# Changes to an antibody Fv against TrpR YerC/YecD

The target, bacterial TrpR YerC/YecD (residues unprefixed): MFEPKIRNEQTDLLMEAMQKLQSAEDAYRFFEDICTIAEVKSMAQRIEVARLLRAGVTYQEIAKETGASSATISRVNRALLYGADGYRRVLDALESTEE

The starting Fv (heavy chain H:, light chain L:, each numbered sequentially): VH: QVQLVQSGAEVKKPGASVKVSCKGSGYDFARGYIHWVRQAPGQRLEWIGEIEASDGKTKYNQKFKGRVTLTVDISASTAYMELSSLRSEDTAVYYCARGLPKDPRVIEIWGQGTLVTVSS VL: DVVMTQSPLSLPVTPGEPASISCRSSQSLLSRTGIIRLNWYLQKPGQSPQLLIYGASNRASGVPDRFSGSGSGTDFTLKISRVEAEDVGVYYCMQSLKSPYTFGQGTKVEIK

Structure prediction before any mutation:
């Protein structure tokens, strides 16, 4: 059973709101309202780093391709290996959509 | 070290069922996937299916759907494959295997194999 | 099903010489997430398969650098730069892009 480390009343509301997003348009509308451009870019960078780490790309090449710092790449790698399994689940789902 | 240890060889008659166990150690068993693959004598490897340990979600090779059931017992760190309505052509070595933590479609660590012999 | 075809099926080698094994898939193995879903395994006599290469070209942990993989799309190659006696066994390519995941016929590598 997954026990969220970040759970509280406000994050529960946020996660419930996320579950109401039914399309890419809904997600863009919500993220554009709730995030700065920099926040969205940072999150997009982290998912791209995770994708490349999974593909076996080296840290050096990931930094070159994404602009991510070595600290960011290391944190994403630790999350892939030891985190809440969120990156893996999402990347697996993205790959399955292709079928 | 990561290990998968399977139950011992089985001899069965046609029409029976077999349940092979696969105990994992050296890693968090709740993370990732267990695949099942078999190899009949002199034949290529054949993928049977996979199970995600955390939630029991399965995917089966359609060839075996209806006859194979994959399950996990997280508290015992053990996966199971049950194959029913056995035929002589099901005689094979059955392997469990673990996908890479980052990428479960990459099958990395294999159990020692379990010979299942089906004969009248 | 994606069909995986290996050649040669039998490969006698002299220790110290290079070896090359070809694998062809009936469709592209490039996934939406940019991973080439082609893996190589070695099954030594009497043993379970062991992972050599994943993603067409990434060596698995502990695999000697004399093993290398290349290719894209539908044509893939495993090379052994200098074959050693311990490298004998059956080599399989495998696709994990589409269910059911499928293996090639195997290439038996043996010492001349």
């Amino acid at each position: 059973m997954f026990e969220p480390k970040i759970r509280n009343e406000q994050t529960d509301l946020l996660m419930e709101a996320m579950q109401k997003l039914q399309s890419a348009e809904d997600a863009y509308r919500f993220f554009e309202d709730i995030c700065t451009i920099a926040e969205v870019k940072s999150m997009a960078q982290r998912i791209e780093v995770a994708r490349l780490l999974r593909a076996g790309v080296t840290y050096q090449e990931i930094a070159k391709e994404t602009g991510a710092s070595s600290a960011t790449i290391s944190r994403v790698n630790r999350a892939l290996l030891y985190g809440a399994d969120g990156y893996r689940r999402v990347l697996d789902a993205l790959e399955s959509t292709e079928e | 070290q990561v290990q998968l240890v399977q139950s011992g060889a089985e001899v069965k008659k046609p029409g029976a069922s077999v349940k092979v166990s696969c105990k994992g150690s050296g890693y968090d068993f709740a993370r990732g996937y267990i695949h099942w693959v078999r190899q009949a004598p002199g034949q290529r490897l054949e993928w049977i299916g996979e199970i995600e340990a955390s939630d029991g979600k399965t995917k089966y090779n359609q060839k075996f759907k209806g006859r194979v059931t994959l399950t996990v017992d997280i508290s015992a760190s053990t996966a199971y494959m049950e194959l029913s309505s056995l035929r002589s052509e099901d005689t094979a070595v059955y392997y469990c295997a673990r996908g890479l933590p980052k990428d479960p479609r990459v099958i990395e660590i294999w159990g020692q194999g379990t010979l299942v012999t089906v004969s009248s | 099903d994606v069909v995986m075809t290996q050649s040669p099926l039998s490969l006698p080698v002299t220790p110290g010489e290079p070896a090359s094994i070809s694998c062809r898939s009936s469709q592209s193995l490039l996934s939406r997430t940019g991973i080439i879903r082609l893996n190589w395994y070695l099954q030594k006599p009497g043993q379970s398969p062991q992972l050599l290469i994943y993603g067409a070209s990434n060596r698995a942990s502990g695999v000697p650098d004399r093993f290398s993989g290349s290719g894209s799309g539908t044509d893939f190659t495993l090379k052994i730069s200098r074959v050693e006696a311990e490298d004998v066994g059956v080599y399989y390519c495998m696709q994990s892009l589409k269910s059911p995941y499928t293996f090639g016929q195997g290439t038996k590598v043996e010492i001349k």

Every structure and binding outcome here was predicted rather than measured.

## Design 1: H:P101M

H:Pro101, in CDR-H3, only grazed the target's Arg88. For H:P101M, the model expected binding to hold, and the starting design remained the baseline. Methionine merely brushed Leu80 and Arg88, probably burying too little surface to matter.

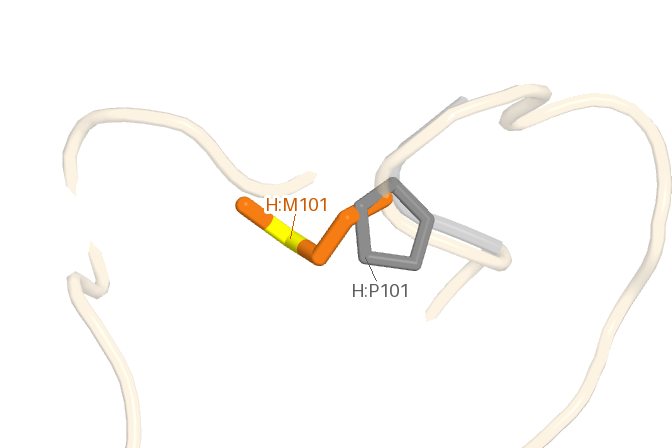
H:P101M, with the old side chain gray and the new orange; target residues, blue in other close-ups, were too distant to draw. Here and below, any dashes link polar atoms that lie close in one sampled model; the description keeps to bonds found in a majority of the models.

## Design 2: H:Y33V, H:P101M, L:K98Q

All three original residues made glancing contacts: H:Tyr33 with Arg88 and Asp92, H:Pro101 with Arg88, and L:Lys98 with Glu99. Here the changes raised predicted binding and became the baseline. H:Met101 edged toward Leu80 and Leu81, H:Asp103 formed a salt bridge with Arg54, and L:Thr33 settled against Leu94. The loops may have seated better, though no single change could be credited.

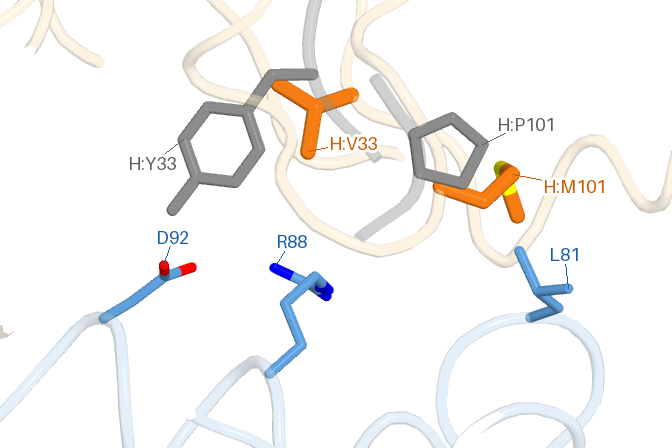
H:P101M and H:Y33V with target Leu81, Arg88 and Asp92.

## Design 3: H:D55E, H:K102M, L:I35W

H:Asp55 paired with Arg89, H:Lys102 lay against Leu80 and hydrogen-bonded to the Leu53 backbone, and L:Ile35 rested on Arg54 and Ala55. Of the two, baseline and variant, the better predicted binder was the baseline, by far. The variant could not be placed reliably, so contacts offered no explanation.

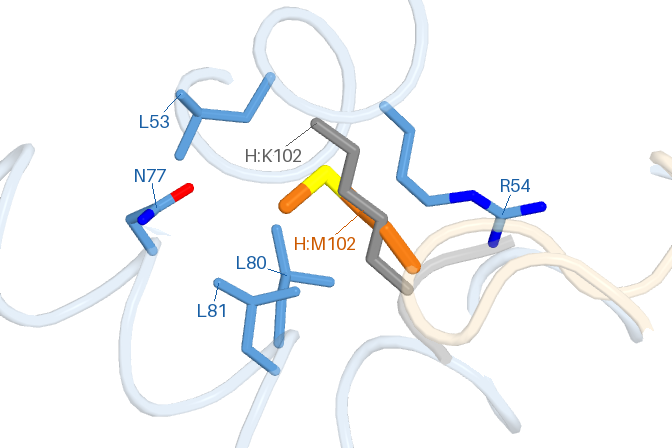
H:K102M with target Leu53, Arg54, Asn77, Leu80 and Leu81.

## Design 4: H:A30S, H:L100R

Neither H:Ala30 in CDR-H1 nor H:Leu100 in CDR-H3 consistently touched the target. For this pair, the model expected binding to rise, and both changes were kept. H:Ser30 stayed clear, H:Arg100 just reached Arg54, and H:Lys102 moved its hydrogen bond from the Leu53 backbone to Asn77. The benefit may have been indirect, through loop positioning.

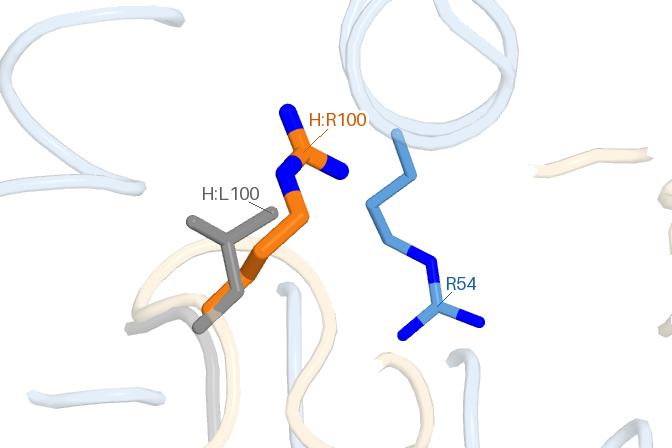
H:L100R with target Arg54.

## Design 5: H:E52Y

H:Glu52, in CDR-H2, formed a salt bridge with Arg88 while sitting near the like-charged Asp85. Here tyrosine sharply lowered predicted binding. It only skimmed Asp92, and H:Arg31 lost its bridge to Asp85. The carboxylate's pairing with Arg88 apparently outweighed any repulsion.

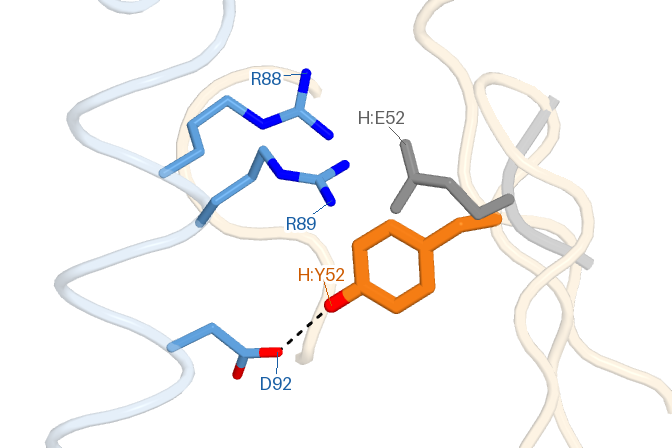
H:E52Y with target Arg88, Arg89 and Asp92.

## Design 6: H:R31I

H:Arg31, in CDR-H1, hydrogen-bonded to the backbones of Leu80, Leu81 and Gly83, leaned on Tyr82 and paired with Asp85. Between the baseline and H:R31I, the model favored the baseline. Isoleucine made no lasting contact, presumably because a short apolar side chain could not replace a guanidinium reaching into backbone carbonyls at a helix end.

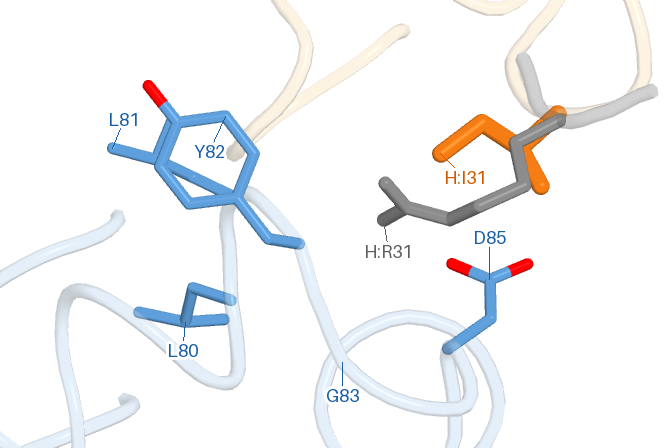
H:R31I with target Leu80, Leu81, Tyr82, Gly83 and Asp85.

## Design 7: H:K102H, L:N58L

H:Lys102 bonded to Asn77 and lay across Leu80 and Leu81, while L:Asn58, in CDR-L2, bonded to the Ala55 backbone. For these changes, the model expected binding to fall. Histidine kept the lysine's partners and added Leu53, whereas leucine traded the backbone bond for contact with Gly56. That lost bond was a plausible cost, as was H:Arg105 drawing near the like-charged Arg54.

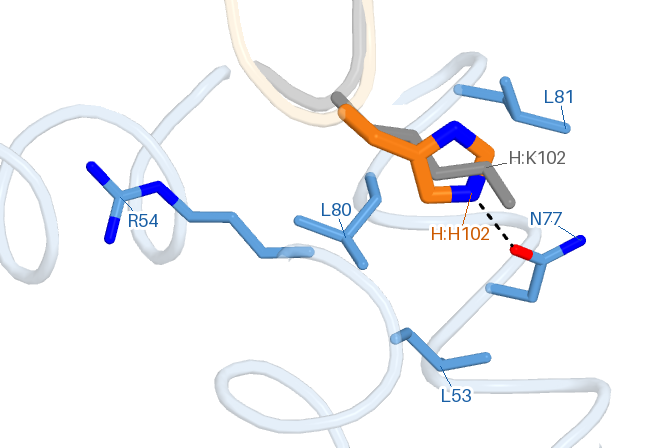
H:K102H with target Leu53, Arg54, Asn77, Leu80 and Leu81.

## Design 8: L:I35H

L:Ile35, in CDR-L1, sat against Arg54 and Ala55. Here histidine greatly lowered predicted binding. No dependable complex emerged, but a polar, flat ring may have fitted this helix surface less well than a branched aliphatic group.

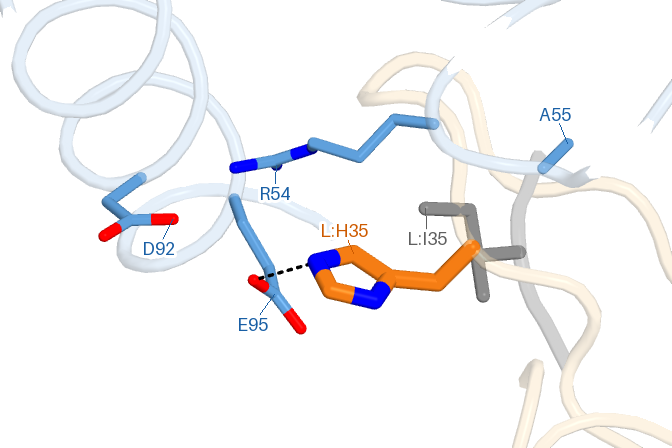
L:I35H with target Arg54, Ala55, Asp92 and Glu95.

## Design 9: H:R105T, L:Y54L

H:Arg105, in CDR-H3, bridged to Asp92 and Glu95, and the framework residue L:Tyr54 grazed Arg54 and Gly56. Of baseline and variant, the stronger predicted binder was the baseline. Threonine left the target, leucine met Gly56, and H:Asp55 lost its bridge to Arg89. New bonds from H:Arg100 to the Leu53 and Arg54 backbones seemingly did not compensate, though neither change could be blamed alone.

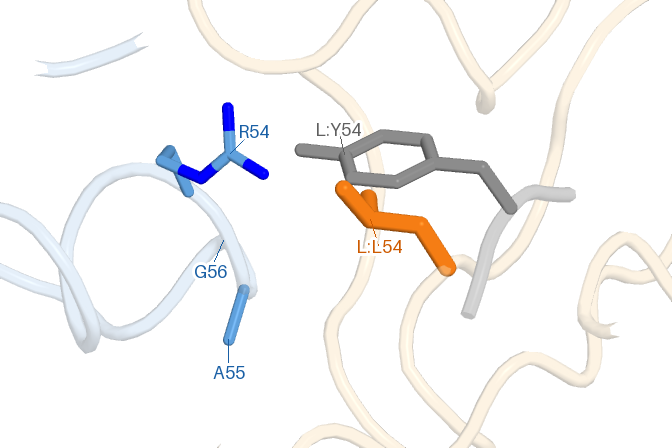
L:Y54L with target Arg54, Ala55 and Gly56.

## Design 10: L:R37K

L:Arg37, in CDR-L1, paired with Glu95 but lay close to Arg54. For L:R37K, the model expected binding to rise, and lysine entered the baseline. It kept both neighbors, while H:Arg100 gained a bond to the Arg54 backbone and H:Arg105 lost its Glu95 bridge. A smaller cation perhaps fitted more easily, but the contacts did not clearly explain the gain.

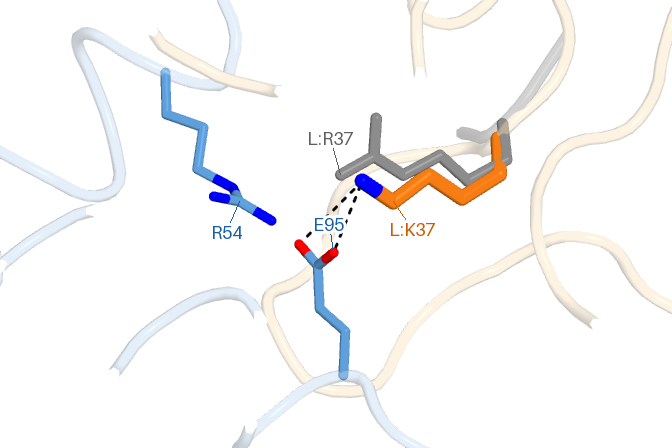
L:R37K with target Arg54 and Glu95.

## Design 11: H:M101V, L:K37W

H:Met101 lightly touched Leu80, Leu81 and Arg88, and L:Lys37 bridged to Glu95. Here the changes lowered predicted binding steeply. Valine lay against Leu81, tryptophan replaced the salt bridge with packing and a hydrogen bond, and H:Arg31 lost its bond to Gly83. Lost charge and added bulk in CDR-L1 were likely costs, although valine may have contributed.

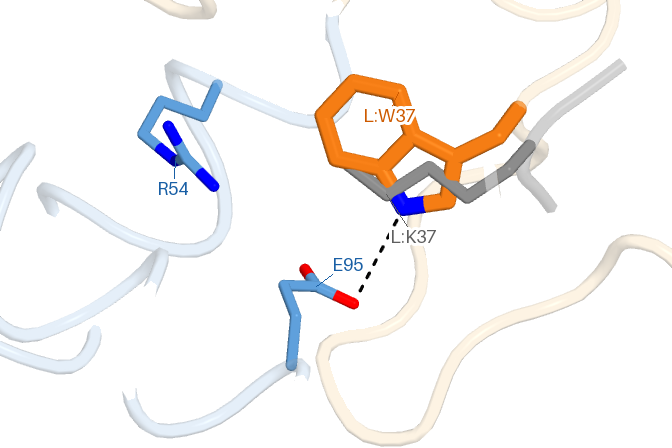
L:K37W with target Arg54 and Glu95.

## Design 12: H:A53T

H:Ala53, in CDR-H2, had no persistent target contact. Of the baseline and H:A53T, neither was predicted to bind better, so alanine stayed. Threonine also remained off the interface, which probably explained the tolerance.

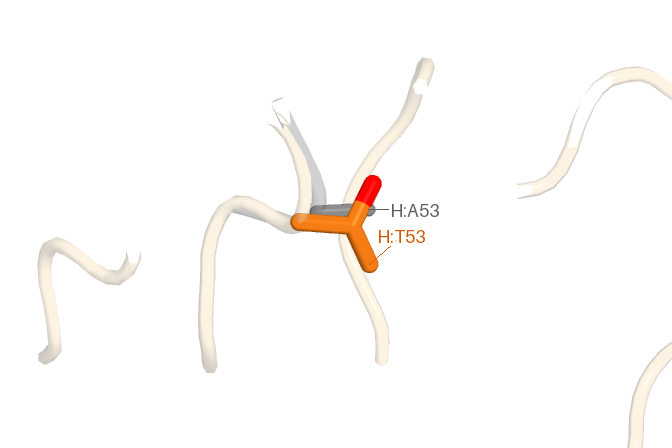
H:A53T, with no target residue near enough to draw.

## Design 13: H:K102Y, L:K37Y, L:N58T

H:Lys102 engaged Arg54, Asn77, Leu80 and Leu81, L:Lys37 paired with Glu95, and L:Asn58 bonded to the Ala55 backbone. For this combination, the model expected binding to fall. H:Tyr102 kept most of those partners and added Leu53, L:Tyr37 hydrogen-bonded to Arg54 and Glu95, and L:Thr58 scarcely reached Ala55. Extra aromatic contact apparently did not repay the lost salt bridge and backbone bonds.

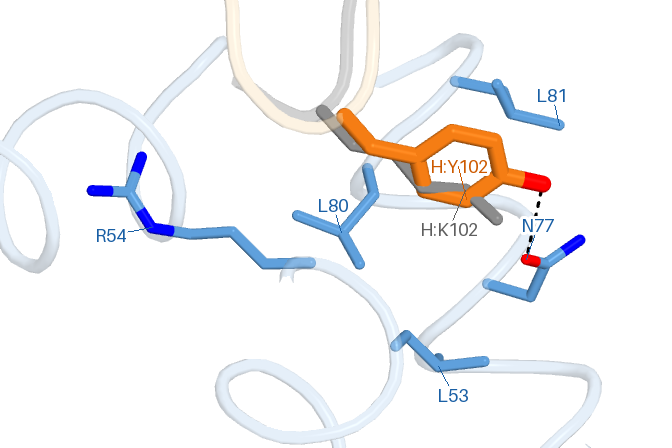
H:K102Y with target Leu53, Arg54, Asn77, Leu80 and Leu81.

## Design 14: H:R105V

By now H:Arg105 only brushed Glu95 and Ser96. Here valine raised predicted binding and was carried forward. It made no regular contact and nothing shifted elsewhere, leaving the gain unexplained. Unlike in design 9, the arginine had no salt bridges to lose, which may have made it dispensable.

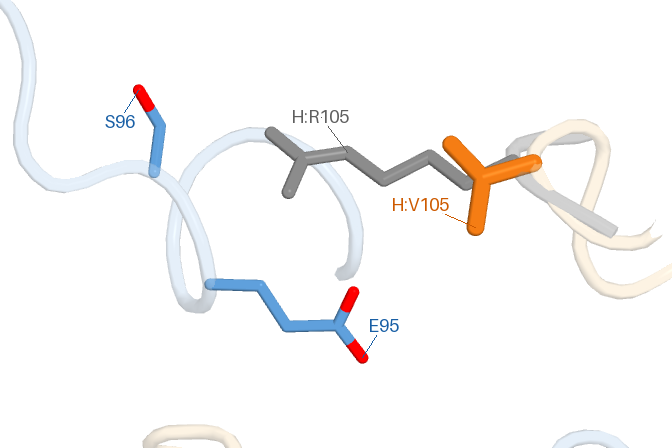
H:R105V with target Glu95 and Ser96.

## Design 15: L:T33K

L:Thr33, in CDR-L1, nestled against Arg51 and Glu95, hydrogen-bonding to Glu95 and, through its own backbone, to Arg51. Between the baseline and L:T33K, the model strongly preferred the baseline. The variant had no trustworthy binding mode; lysine was perhaps too long for this spot despite the nearby acid.

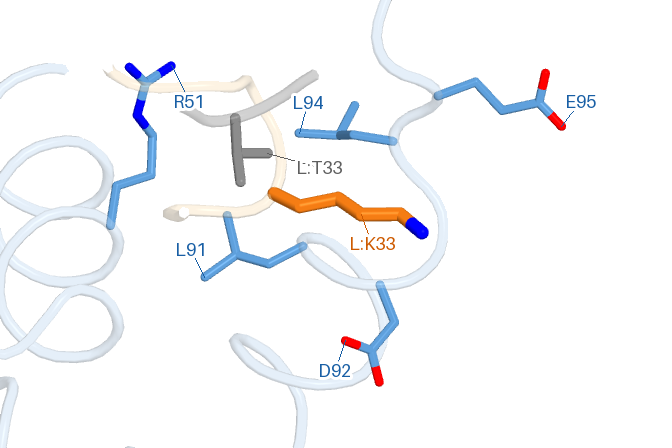
L:T33K with target Arg51, Leu91, Asp92, Leu94 and Glu95.

## Design 16: H:R31T, H:D55N, H:K102T

H:Arg31 held the stretch from Leu80 to Asp85, H:Asp55 paired with Arg89, and H:Lys102 contacted Arg54, Asn77, Leu80 and Leu81. For these changes, the model expected binding to fall sharply. It found no convincing complex. Neutralizing three charged contact residues was probably too much, given that replacing H:Arg31 alone had already hurt.

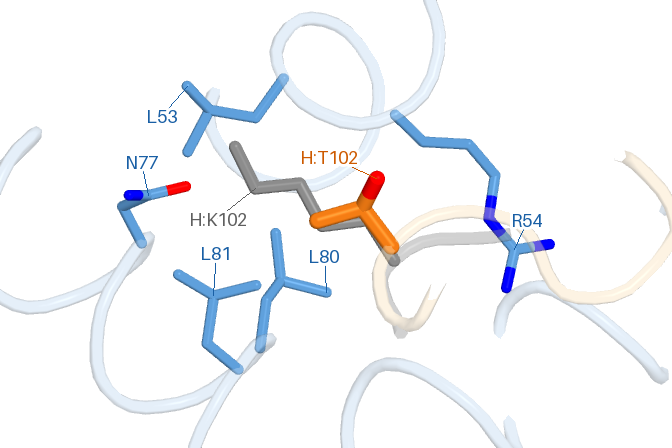
H:K102T with target Leu53, Arg54, Asn77, Leu80 and Leu81.

## Design 17: L:I35Q

L:Ile35 still covered Arg54 and Ala55. Here glutamine lowered predicted binding. It retained Ala55 but lost the packing against Arg54, suggesting, as histidine had, a preference for a compact apolar side chain.

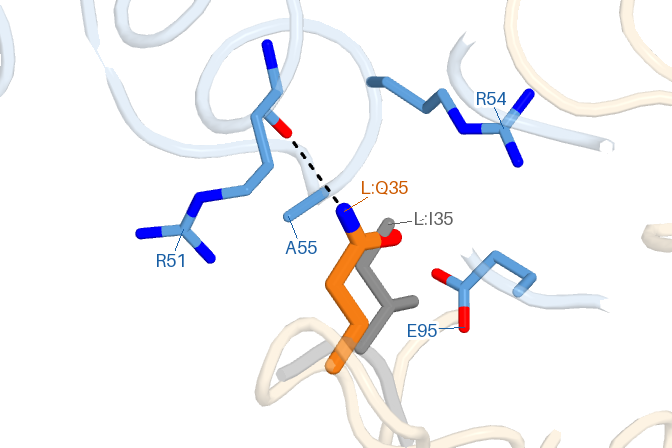
L:I35Q with target Arg51, Arg54, Ala55 and Glu95.

## Design 18: L:T33H, L:I35W

L:Thr33 bonded to Arg51 and Glu95, and L:Ile35 lay on Arg54 and Ala55. Of the two designs, the baseline was much the better predicted binder. Histidine gave up threonine's hydrogen bonds and bonded to the Leu94 backbone, while tryptophan left Arg54 to lie across Arg51, Leu52 and Ala55. The larger rings probably disturbed the seating of CDR-L1.

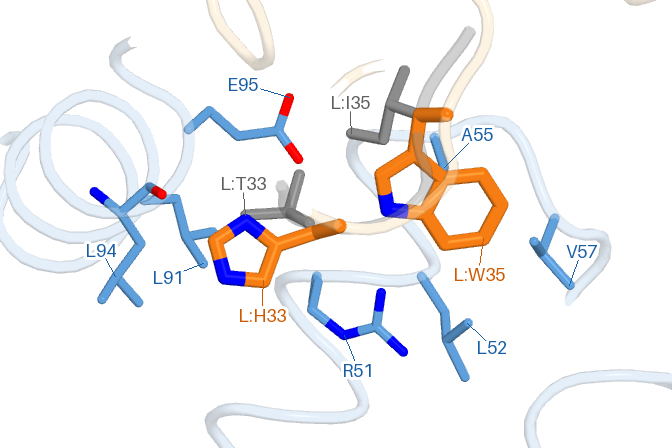
L:T33H and L:I35W with target residues including Arg51, Leu52, Ala55, Leu94 and Glu95.

## The final design and what the predictions favored

Design 14 was the best overall, with a confidently modelled interface and far better predicted binding than the start. It carried H:A30S, H:Y33V, H:L100R, H:P101M, H:R105V, L:R37K and L:K98Q.

Its sequence: VH: QVQLVQSGAEVKKPGASVKVSCKGSGYDFSRGVIHWVRQAPGQRLEWIGEIEASDGKTKYNQKFKGRVTLTVDISASTAYMELSSLRSEDTAVYYCARGRMKDPVVIEIWGQGTLVTVSS VL: DVVMTQSPLSLPVTPGEPASISCRSSQSLLSRTGIIKLNWYLQKPGQSPQLLIYGASNRASGVPDRFSGSGSGTDFTLKISRVEAEDVGVYYCMQSLQSPYTFGQGTKVEIK

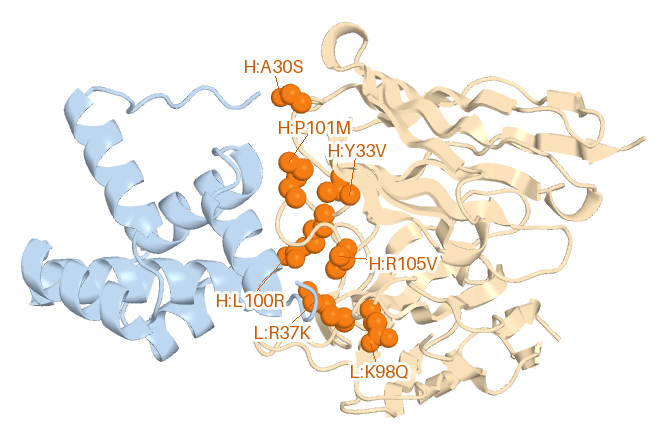
The final complex, with the target pale blue, the binder pale orange and side chains that differ from the start as orange spheres.

The predictions favored keeping the main contacts and adjusting their surroundings. On the heavy chain, that meant H:Arg31 for Asp85 and the backbone around Leu80, and the acid H:Glu52 facing Arg88 and Arg89. H:Asp55 at Arg89 and the long H:Lys102 across Asn77, Leu80 and Leu81 also appeared useful, though they were changed only in combinations. H:Asp103 and H:Pro104 met Arg54 and Arg88 but went untested.

On the light chain, the model preferred small, hydrogen-bonding L:Thr33 at Arg51 and Glu95, aliphatic L:Ile35 on Arg54 and Ala55, cationic L:Lys37 at Glu95 and, less certainly, the L:Asn58 amide at the Ala55 backbone. It disfavored designs that removed established salt bridges, put polar residues in place of L:Ile35 or brought bulky rings into CDR-L1, even when those rings made new contacts.